# Designing a minibinder against a DUF1877 family protein

The target is a DUF1877 family protein from Actinomycetes.

Target sequence: MAWDGRQDAAVSIIVEFFVAPDDAAAAGVLDAGPEGVFESVPFGNFVAGTAVIEWESILTGRASADLVALGMPRIVADARDGGLSLVFAFSSALRSELAAADDARLDRVASEWARRDAVDGDAFDPEMARIILDDVAGLARLAEQDDHEVYCRLA

Starting binder: SKGEALYDWFVTFLRVMAGLDKERRDRLWHIVLALALYMGDNYTEKEIREIIDKVKKLTPEEAYDYITELHDKIFN

Modelled complex:
């Protein structure tokens, strides 16, 4: 009897990637989000936590399981009030690889990510995956310019 | 689809985390990500949904124990 069967059947998660100078600044956007505060790009309805691990895995050649075992991605802030809000950080390696990636490399990451996540009718085809990666790589390049970090808010 | 099931798994996990103390939330985050990656490669949609249905019937503390035991069986 732990769970009432009257929960909402449709739950959407907002995914917001953003640039911030450090973890303390990034934690500050937990409740209200990064829009209007930091350079950010919003998306929705995908598992961003596994996505960033897959991106780093494809870009570096490290196994996804090894990255997770090393503690990636690290949590920066989370809600304790029954909400779903969470902020986590990119690794420096992921930020650097995305910032340095040319079009051919982003095509390869997008194609491989879409293949890994498109097992049975996921919302992402390679073209959508590439749009997401283009935007996130743009944020990574901005972060590199200012010696900032890239983060993701889930809400 | 299996992608939809993995998304539902992740949503269910976030709800479990919201009911746990900080130490368990920190530990569970990486366990759930490892399981999501493994299940995507190794489980059918039906198998994933059976796990989700089980977790939905548990308290956060019971779900934590169940999920950590599943992780141990797969990786240890």
């Amino acid at each position: 009897m732990a769970w009432d069967g009257r929960q909402d059947a449709a739950v959407s998660i907002i995914v917001e990637f953003f640039v911030a100078p450090d973890d303390a600044a990034a934690a500050g956007v937990l409740d209200a989000g990064p829009e209007g505060v930091f350079e950010s790009v919003p998306f929705g309805n995908f598992v961003a936590g596994t996505a960033v691990i897959e991106w780093e895995s494809i870009l570096t050649g490290r196994a996804s399981a090894d990255l997770v075992a090393l503690g990636m991605p690290r949590i920066v802030a989370d809600a304790r009030d029954g909400g779903l809000s969470l902020v986590f950080a990119f690794s420096s390696a992921l930020r650097s690889e995305l910032a340095a990636a040319d079009d051919a490399r982003l095509d390869r990451v997008a194609s491989e990510w879409a293949r890994r996540d498109a097992v049975d009718g996921d919302a992402f085809d390679p073209e959508m995956a590439r749009i997401i990666l283009d935007d996130v790589a743009g944020l990574a390049r901005l972060a590199e310019q200012d010696d900032h970090e890239v983060y993701c808010r889930l809400a | 689809s299996k992608g939809e099931a993995l998304y539902d798994w992740f949503v269910t996990f976030l709800r479990v985390m919201a009911g746990l103390d900080k130490e368990r939330r920190d530990r569970l985050w990486h366990i759930v990500l490892a399981l999501a990656l493994y299940m995507g490669d190794n489980y059918t949609e039906k198998e994933i949904r059976e796990i989700i249905d089980k977790v939905k019937k548990l308290t956060p503390e019971e779900a934590y124990d169940y999920i950590t035991e599943l992780h141990d069986k797969i990786f240890n």

Every structure and outcome here reflects a computational prediction of the interface, not a laboratory measurement.

## Helix 2 and the surrounding positions

Problem: Does p.Lys2Tyr/p.Trp29Lys/p.Lys56Tyr hurt or help binding?

Solution: It hurts predicted binding badly. In the starting binder, Trp29 rests against target Gly49, Pro73, Ile75, Leu86 and Phe88 and hydrogen-bonds to the Pro73 backbone. Binder Lys2 touches target Asp120, while Lys56 has no lasting partner. The mutant cannot be placed reliably. Putting a charge into the tryptophan's hydrophobic site is a likely cause, though the three substitutions are not separated.

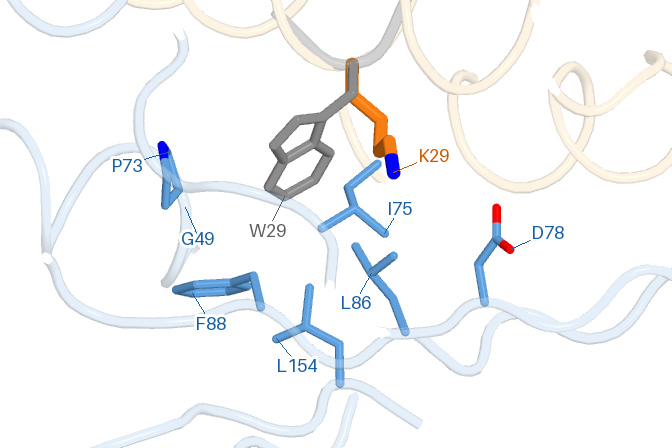
Substitution p.Trp29Lys, overlaid on the earlier pose, with the old side chain gray, the new one orange and target residues, including Pro73, Ile75 and Phe88, blue. These views use one predicted model apiece and draw its polar contacts as dashes; a bond that most other predictions lack is treated as absent in the text.

Problem: Characterize the effect of p.Leu37His on binding.

Solution: Very unfavorable: modelled binding suffers greatly. Binder Leu37 lies against target Thr50, Glu54 and Ser64, and with histidine no dependable complex emerges. Although these neighbors are polar, the site seems to suit an aliphatic side chain better than a polar ring.

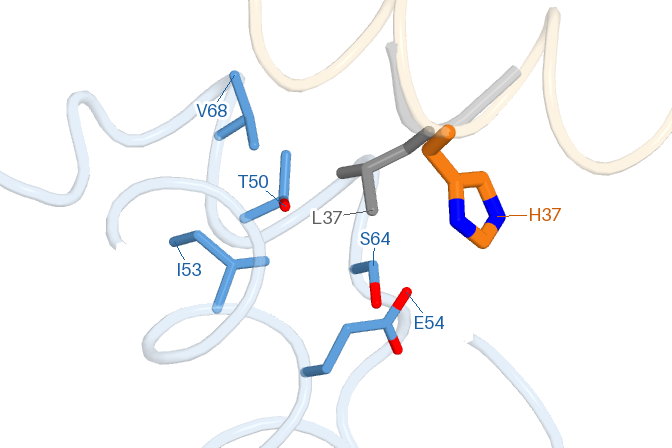
Substitution p.Leu37His, overlaid on the earlier pose near target Thr50, Glu54 and Ser64.

Problem: Is it true that p.Leu14Phe/p.Arg25Glu/p.Asp26Arg leaves binding unaffected?

Solution: No, binding is predicted to drop sharply. Binder Leu14 originally touches target Leu84, and binder Arg25 forms a salt bridge with target Asp78, which also lies near binder Asp26. The mutant's placement is uncertain. Glu25 could turn attraction into repulsion, and Phe14 could crowd its site, but neither is tested alone.

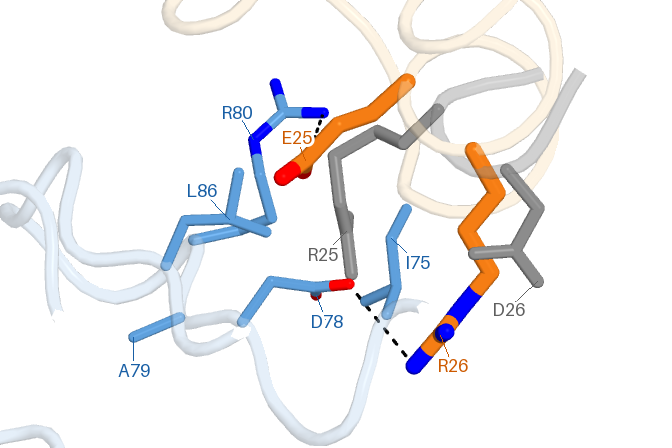
Substitutions p.Arg25Glu/p.Asp26Arg near target Asp78 and Arg80.

Problem: Should I prioritize p.Thr59Ser when choosing binders to make?

Solution: There is no particular reason to; expected binding is about the same. Neither threonine nor serine at this binder loop position keeps contact with the target, so the lost methyl group probably matters little.

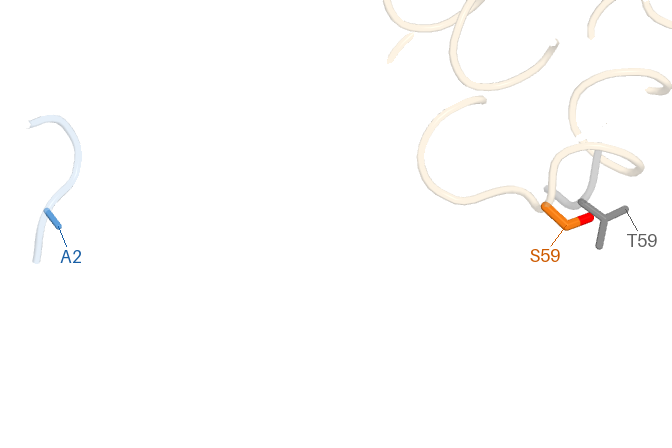
Substitution p.Thr59Ser, with target Ala2.

Problem: Is p.Leu14Val likely to reinforce the interaction?

Solution: No, it is predicted to undermine it. On binder helix 1, both side chains touch target Leu84, so the contacts leave the decline unexplained. Valine's shorter reach or lower helix propensity may contribute. The starting design remains the running best.

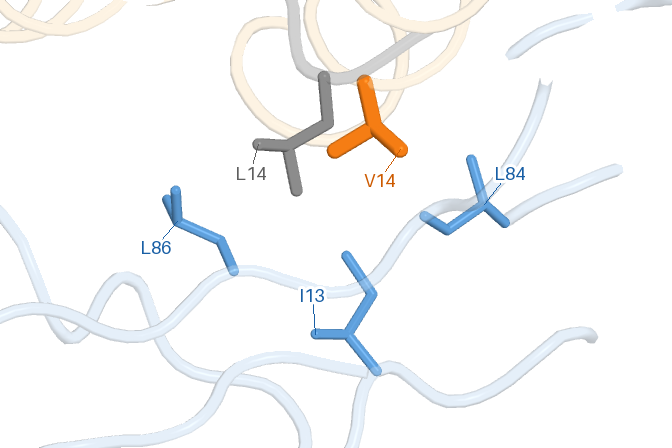
Substitution p.Leu14Val near target Ile13, Leu84 and Leu86.

Problem: Tell me whether p.Gly40Arg compromises binding.

Solution: It doesn't; it strengthens predicted binding, and this mutant becomes the running best. Gly40, on binder helix 2, has no steady partner. Arginine forms salt bridges with target Glu54 and Asp117, hydrogen-bonds to the backbone of target Arg116, and lies along that residue and Val119. Its long, positive side chain appears well matched to these acidic neighbors. Elsewhere, binder Arg25 stops packing against target Arg80.

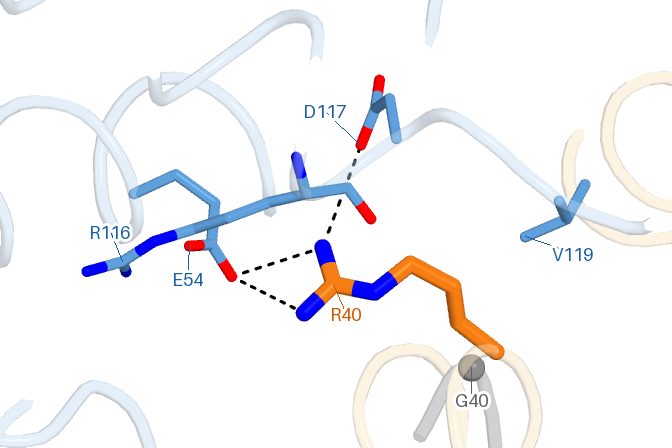
Substitution p.Gly40Arg near target Glu54, Arg116, Asp117 and Val119.

Problem: Does p.His30Asn hurt or help binding?

Solution: Neither; computed binding roughly matches the running best, which keeps histidine. On binder helix 2, His30 touches target Val68, Gly71 and Met72 and hydrogen-bonds to the backbones of Gly71 and Pro73. Asparagine still touches Gly71 but bonds to the Met72 backbone, while binder Leu33 loses target Val68. One polar side chain apparently can stand in for another here.

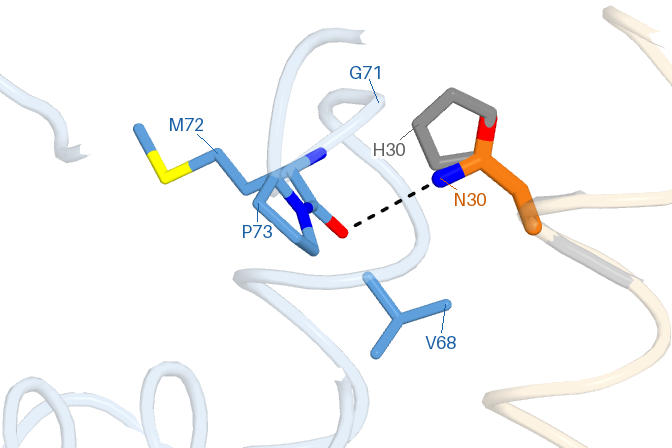
Substitution p.His30Asn near target Gly71, Met72 and Pro73.

Problem: Characterize the effect of p.Leu37Glu.

Solution: Strongly unfavorable: predicted binding falls far below the running best. Binder Leu37 contacts target Thr50 and Glu54, whereas the mutant finds no convincing position. Repulsion from Glu54 is plausible, but histidine's similar result suggests that losing nonpolar packing is the shared cost.

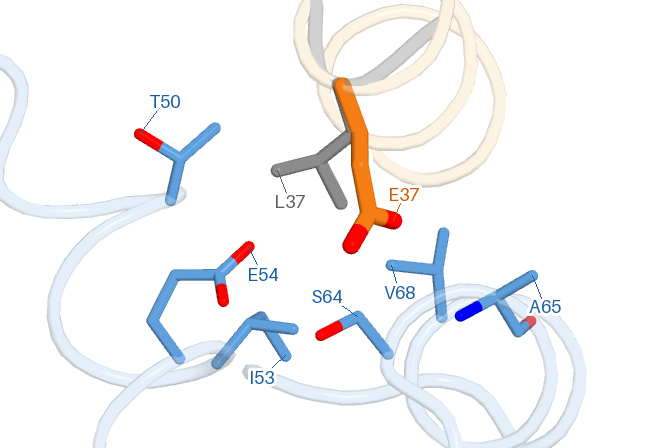
Substitution p.Leu37Glu, overlaid on the earlier pose near target Thr50 and Glu54.

## Across helices 1 and 2

Problem: Would p.Asp8Ala/p.Arg15Lys/p.Arg40Ala leave binding unaffected?

Solution: No, modelled binding drops. On binder helix 1, position 8 loses its contact with target Ala9, while Lys15 keeps target Leu84 and adds Trp3. Binder Ala40 gives up all of arginine's interactions, including the salt bridges to target Glu54 and Asp117. That loss is a reasonable suspect, although this mutant cannot isolate it.

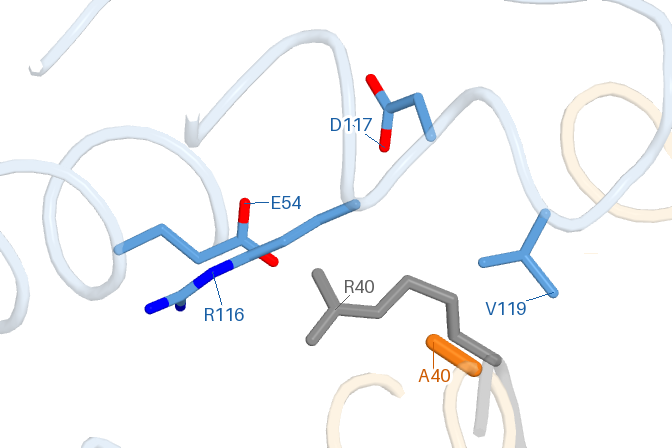
Substitution p.Arg40Ala near target Glu54, Arg116 and Asp117.

Problem: Does p.Arg15Lys alone deserve priority?

Solution: Yes; predicted binding rises, and Lys15 joins Arg40 in the running best. Both arginine and lysine at binder position 15 touch target Leu84, and binder Lys2 loses target Asp120, so the contacts offer no clear reason for the gain. The result does suggest that the previous decline comes from one or both alanines.

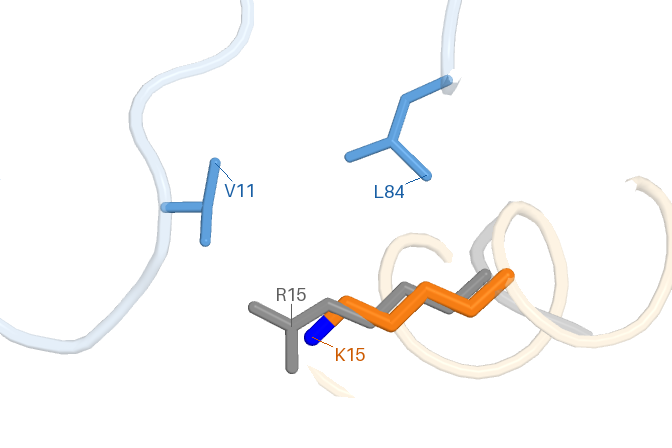
Substitution p.Arg15Lys near target Val11 and Leu84.

Problem: Is the interaction likely to be reinforced by p.Trp29Met?

Solution: No, it is predicted to be severely undermined. Methionine keeps target Ile75 and Leu86 but loses Gly49, Phe88 and Pro73, including the backbone hydrogen bond. Binder Tyr7 also stops packing against target Ile13, and regained contacts at binder Lys2 and Leu37 do not compensate. Hydrophobicity alone seems insufficient: the site probably needs tryptophan's broad ring and hydrogen-bond donor.

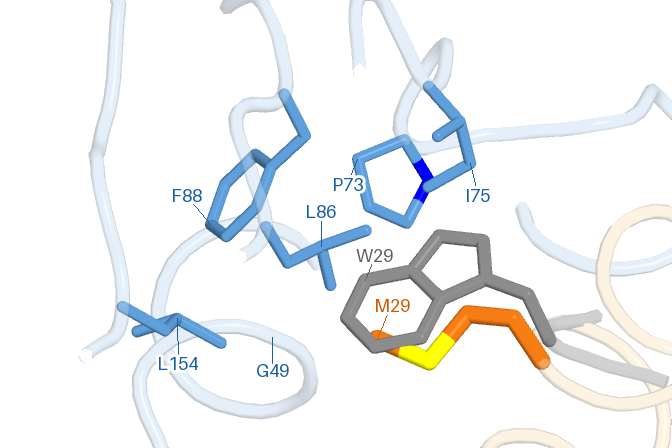
Substitution p.Trp29Met among target Pro73, Ile75, Leu86 and Phe88.

Problem: Tell me whether p.Leu6Asp compromises binding.

Solution: Yes, expected binding weakens. Either residue at this position on binder helix 1 only grazes target Val47, so contacts do not account for the result. Aspartate may destabilize the helix or the binder's own packing.

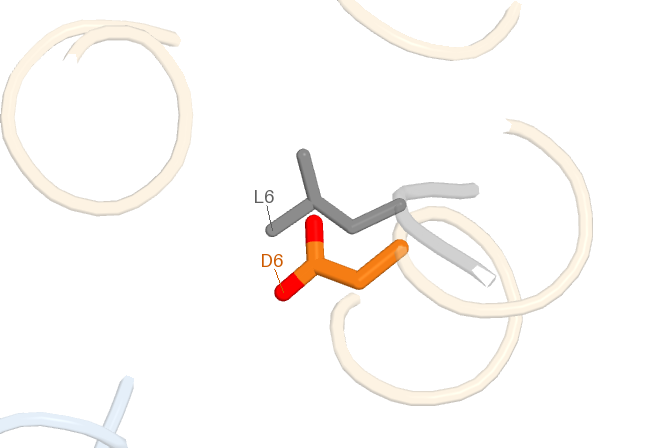
Substitution p.Leu6Asp, with no target residue near enough to draw.

Problem: Does p.Arg40Tyr hurt or help?

Solution: It hurts predicted binding, so arginine stays. Tyrosine preserves the contacts with target Arg116 and Val119, including the Arg116 backbone bond, and adds packing and a backbone hydrogen bond at target Asp117. However, the salt bridge to target Glu54 disappears. Together with the glycine and alanine designs, this suggests that positive charge matters more here than extra contacts.

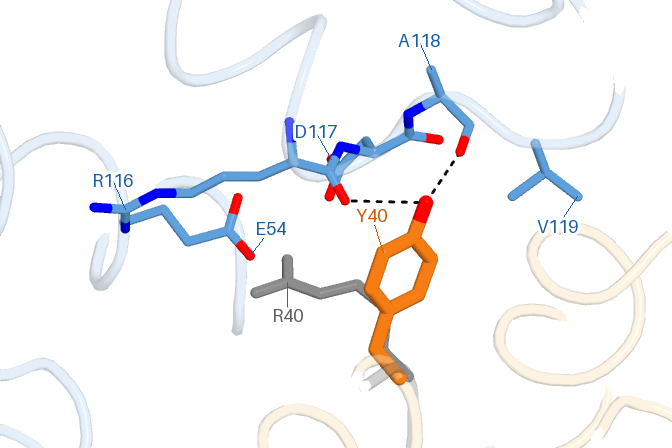
Substitution p.Arg40Tyr near target Glu54, Arg116, Asp117 and Val119.

Problem: Characterize the effect of p.Asp8Glu/p.Lys22Glu/p.Ala36Tyr.

Solution: Favorable: computed binding improves, and all three substitutions enter the running best. On binder helix 2, Ala36 scarcely reaches target Thr50, whereas tyrosine rests against both Val47 and Thr50. Binder Asp8 and Lys22 only brush the target, and their replacements hold no lasting contact. Binder Lys2 and Phe10 pick up target Asp120 and Ile13, respectively, and binder Asp26 no longer sits close to the like-charged target Asp78. Tyrosine may fill unused space, but its contribution cannot be separated from the others.

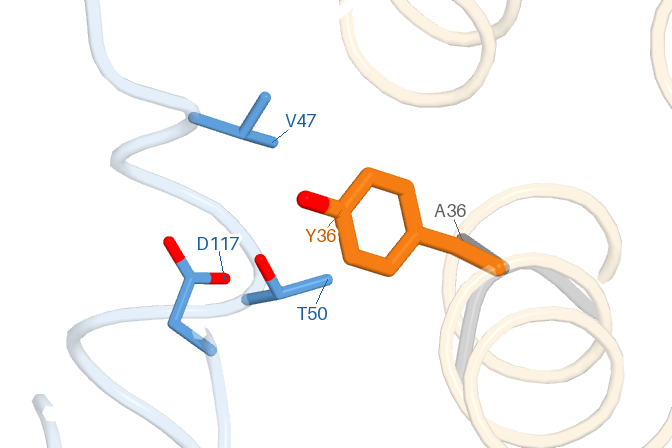
Substitution p.Ala36Tyr near target Val47, Thr50 and Asp117.

## Contacts around target Ile13 and Pro73

Problem: Is it true that p.Leu6Phe/p.Tyr7Lys/p.Glu8Met leaves binding unaffected?

Solution: No, predicted binding falls steeply. Binder Tyr7 hydrogen-bonds to the backbones of target Val11 and Ile13 and nestles against Ile13, Asn45 and Phe46. Lysine touches target Val11 and Asn45 without those bonds. Binder Phe6 has no steady partner, Met8 reaches target Val11, and binder Phe10 loses target Ile13 and Leu154. Gains elsewhere, including a hydrogen bond from binder Tyr36 to target Asp117, do not compensate. Removing Tyr7 plausibly loosens helix 1, though the other substitutions may share responsibility.

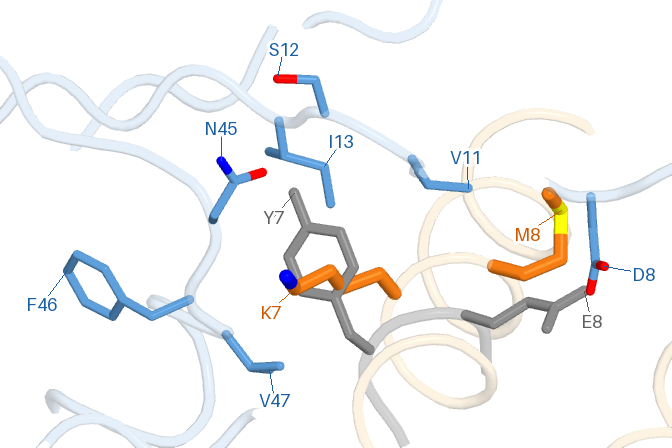
Substitutions p.Tyr7Lys/p.Glu8Met near target Val11, Ile13, Asn45 and Phe46.

Problem: Should I prioritize p.Leu33Asn?

Solution: No, deprioritize it; modelled binding is far weaker. On binder helix 2, Leu33 spans target Gly49, Thr50 and Pro73. Asparagine retains only Thr50, and binder His30 loses its bond to the target Pro73 backbone. A polar amide seems poorly suited to this largely nonpolar patch.

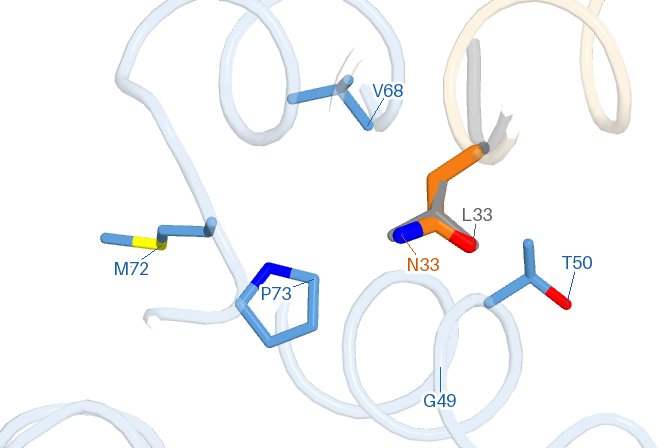
Substitution p.Leu33Asn near target Gly49, Thr50 and Pro73.

## The whole interface

The overall best design carries p.Asp8Glu/p.Arg15Lys/p.Lys22Glu/p.Ala36Tyr/p.Gly40Arg. Its predicted binding is far better than the starting design's, and its interface is modelled with confidence.

Its sequence: SKGEALYEWFVTFLKVMAGLDEERRDRLWHIVLALYLYMRDNYTEKEIREIIDKVKKLTPEEAYDYITELHDKIFN

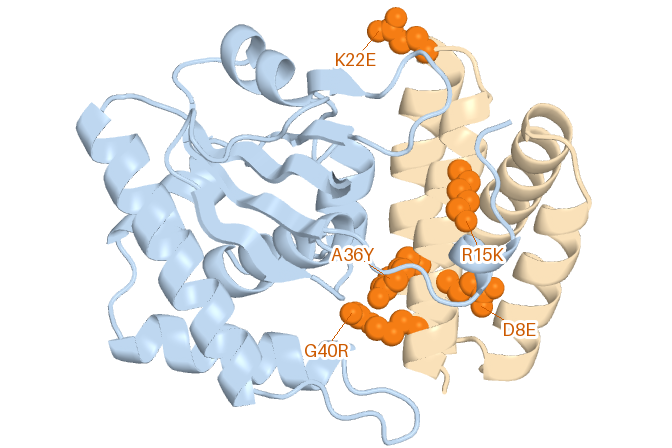
The final complex, with the target pale blue, the binder pale orange and side chains that differ from the start as orange spheres.

On binder helix 2, the predictions favor tryptophan at 29 and leucines at 33 and 37 as a hydrophobic core for the interface. Around it, arginines at 25 and 40 pair with target Asp78 and Glu54, and position 30 accepts histidine or asparagine for bonding to the target backbone. Binder Tyr36 adds packing, though it is supported only in combination.

On binder helix 1, they favor leucines at 6 and 14 and lysine at 15, which forms a salt bridge with target Asp8 in the final model. The binder's aromatic Tyr7 and Phe10 cover the area around target Ile13.

They argue against shrinking binder Trp29, placing polar side chains at 33 or 37, putting aspartate at 6 or valine at 14, and removing the positive charge at 40. Combined substitutions also suggest caution about replacing Tyr7 or reversing the charge at 25.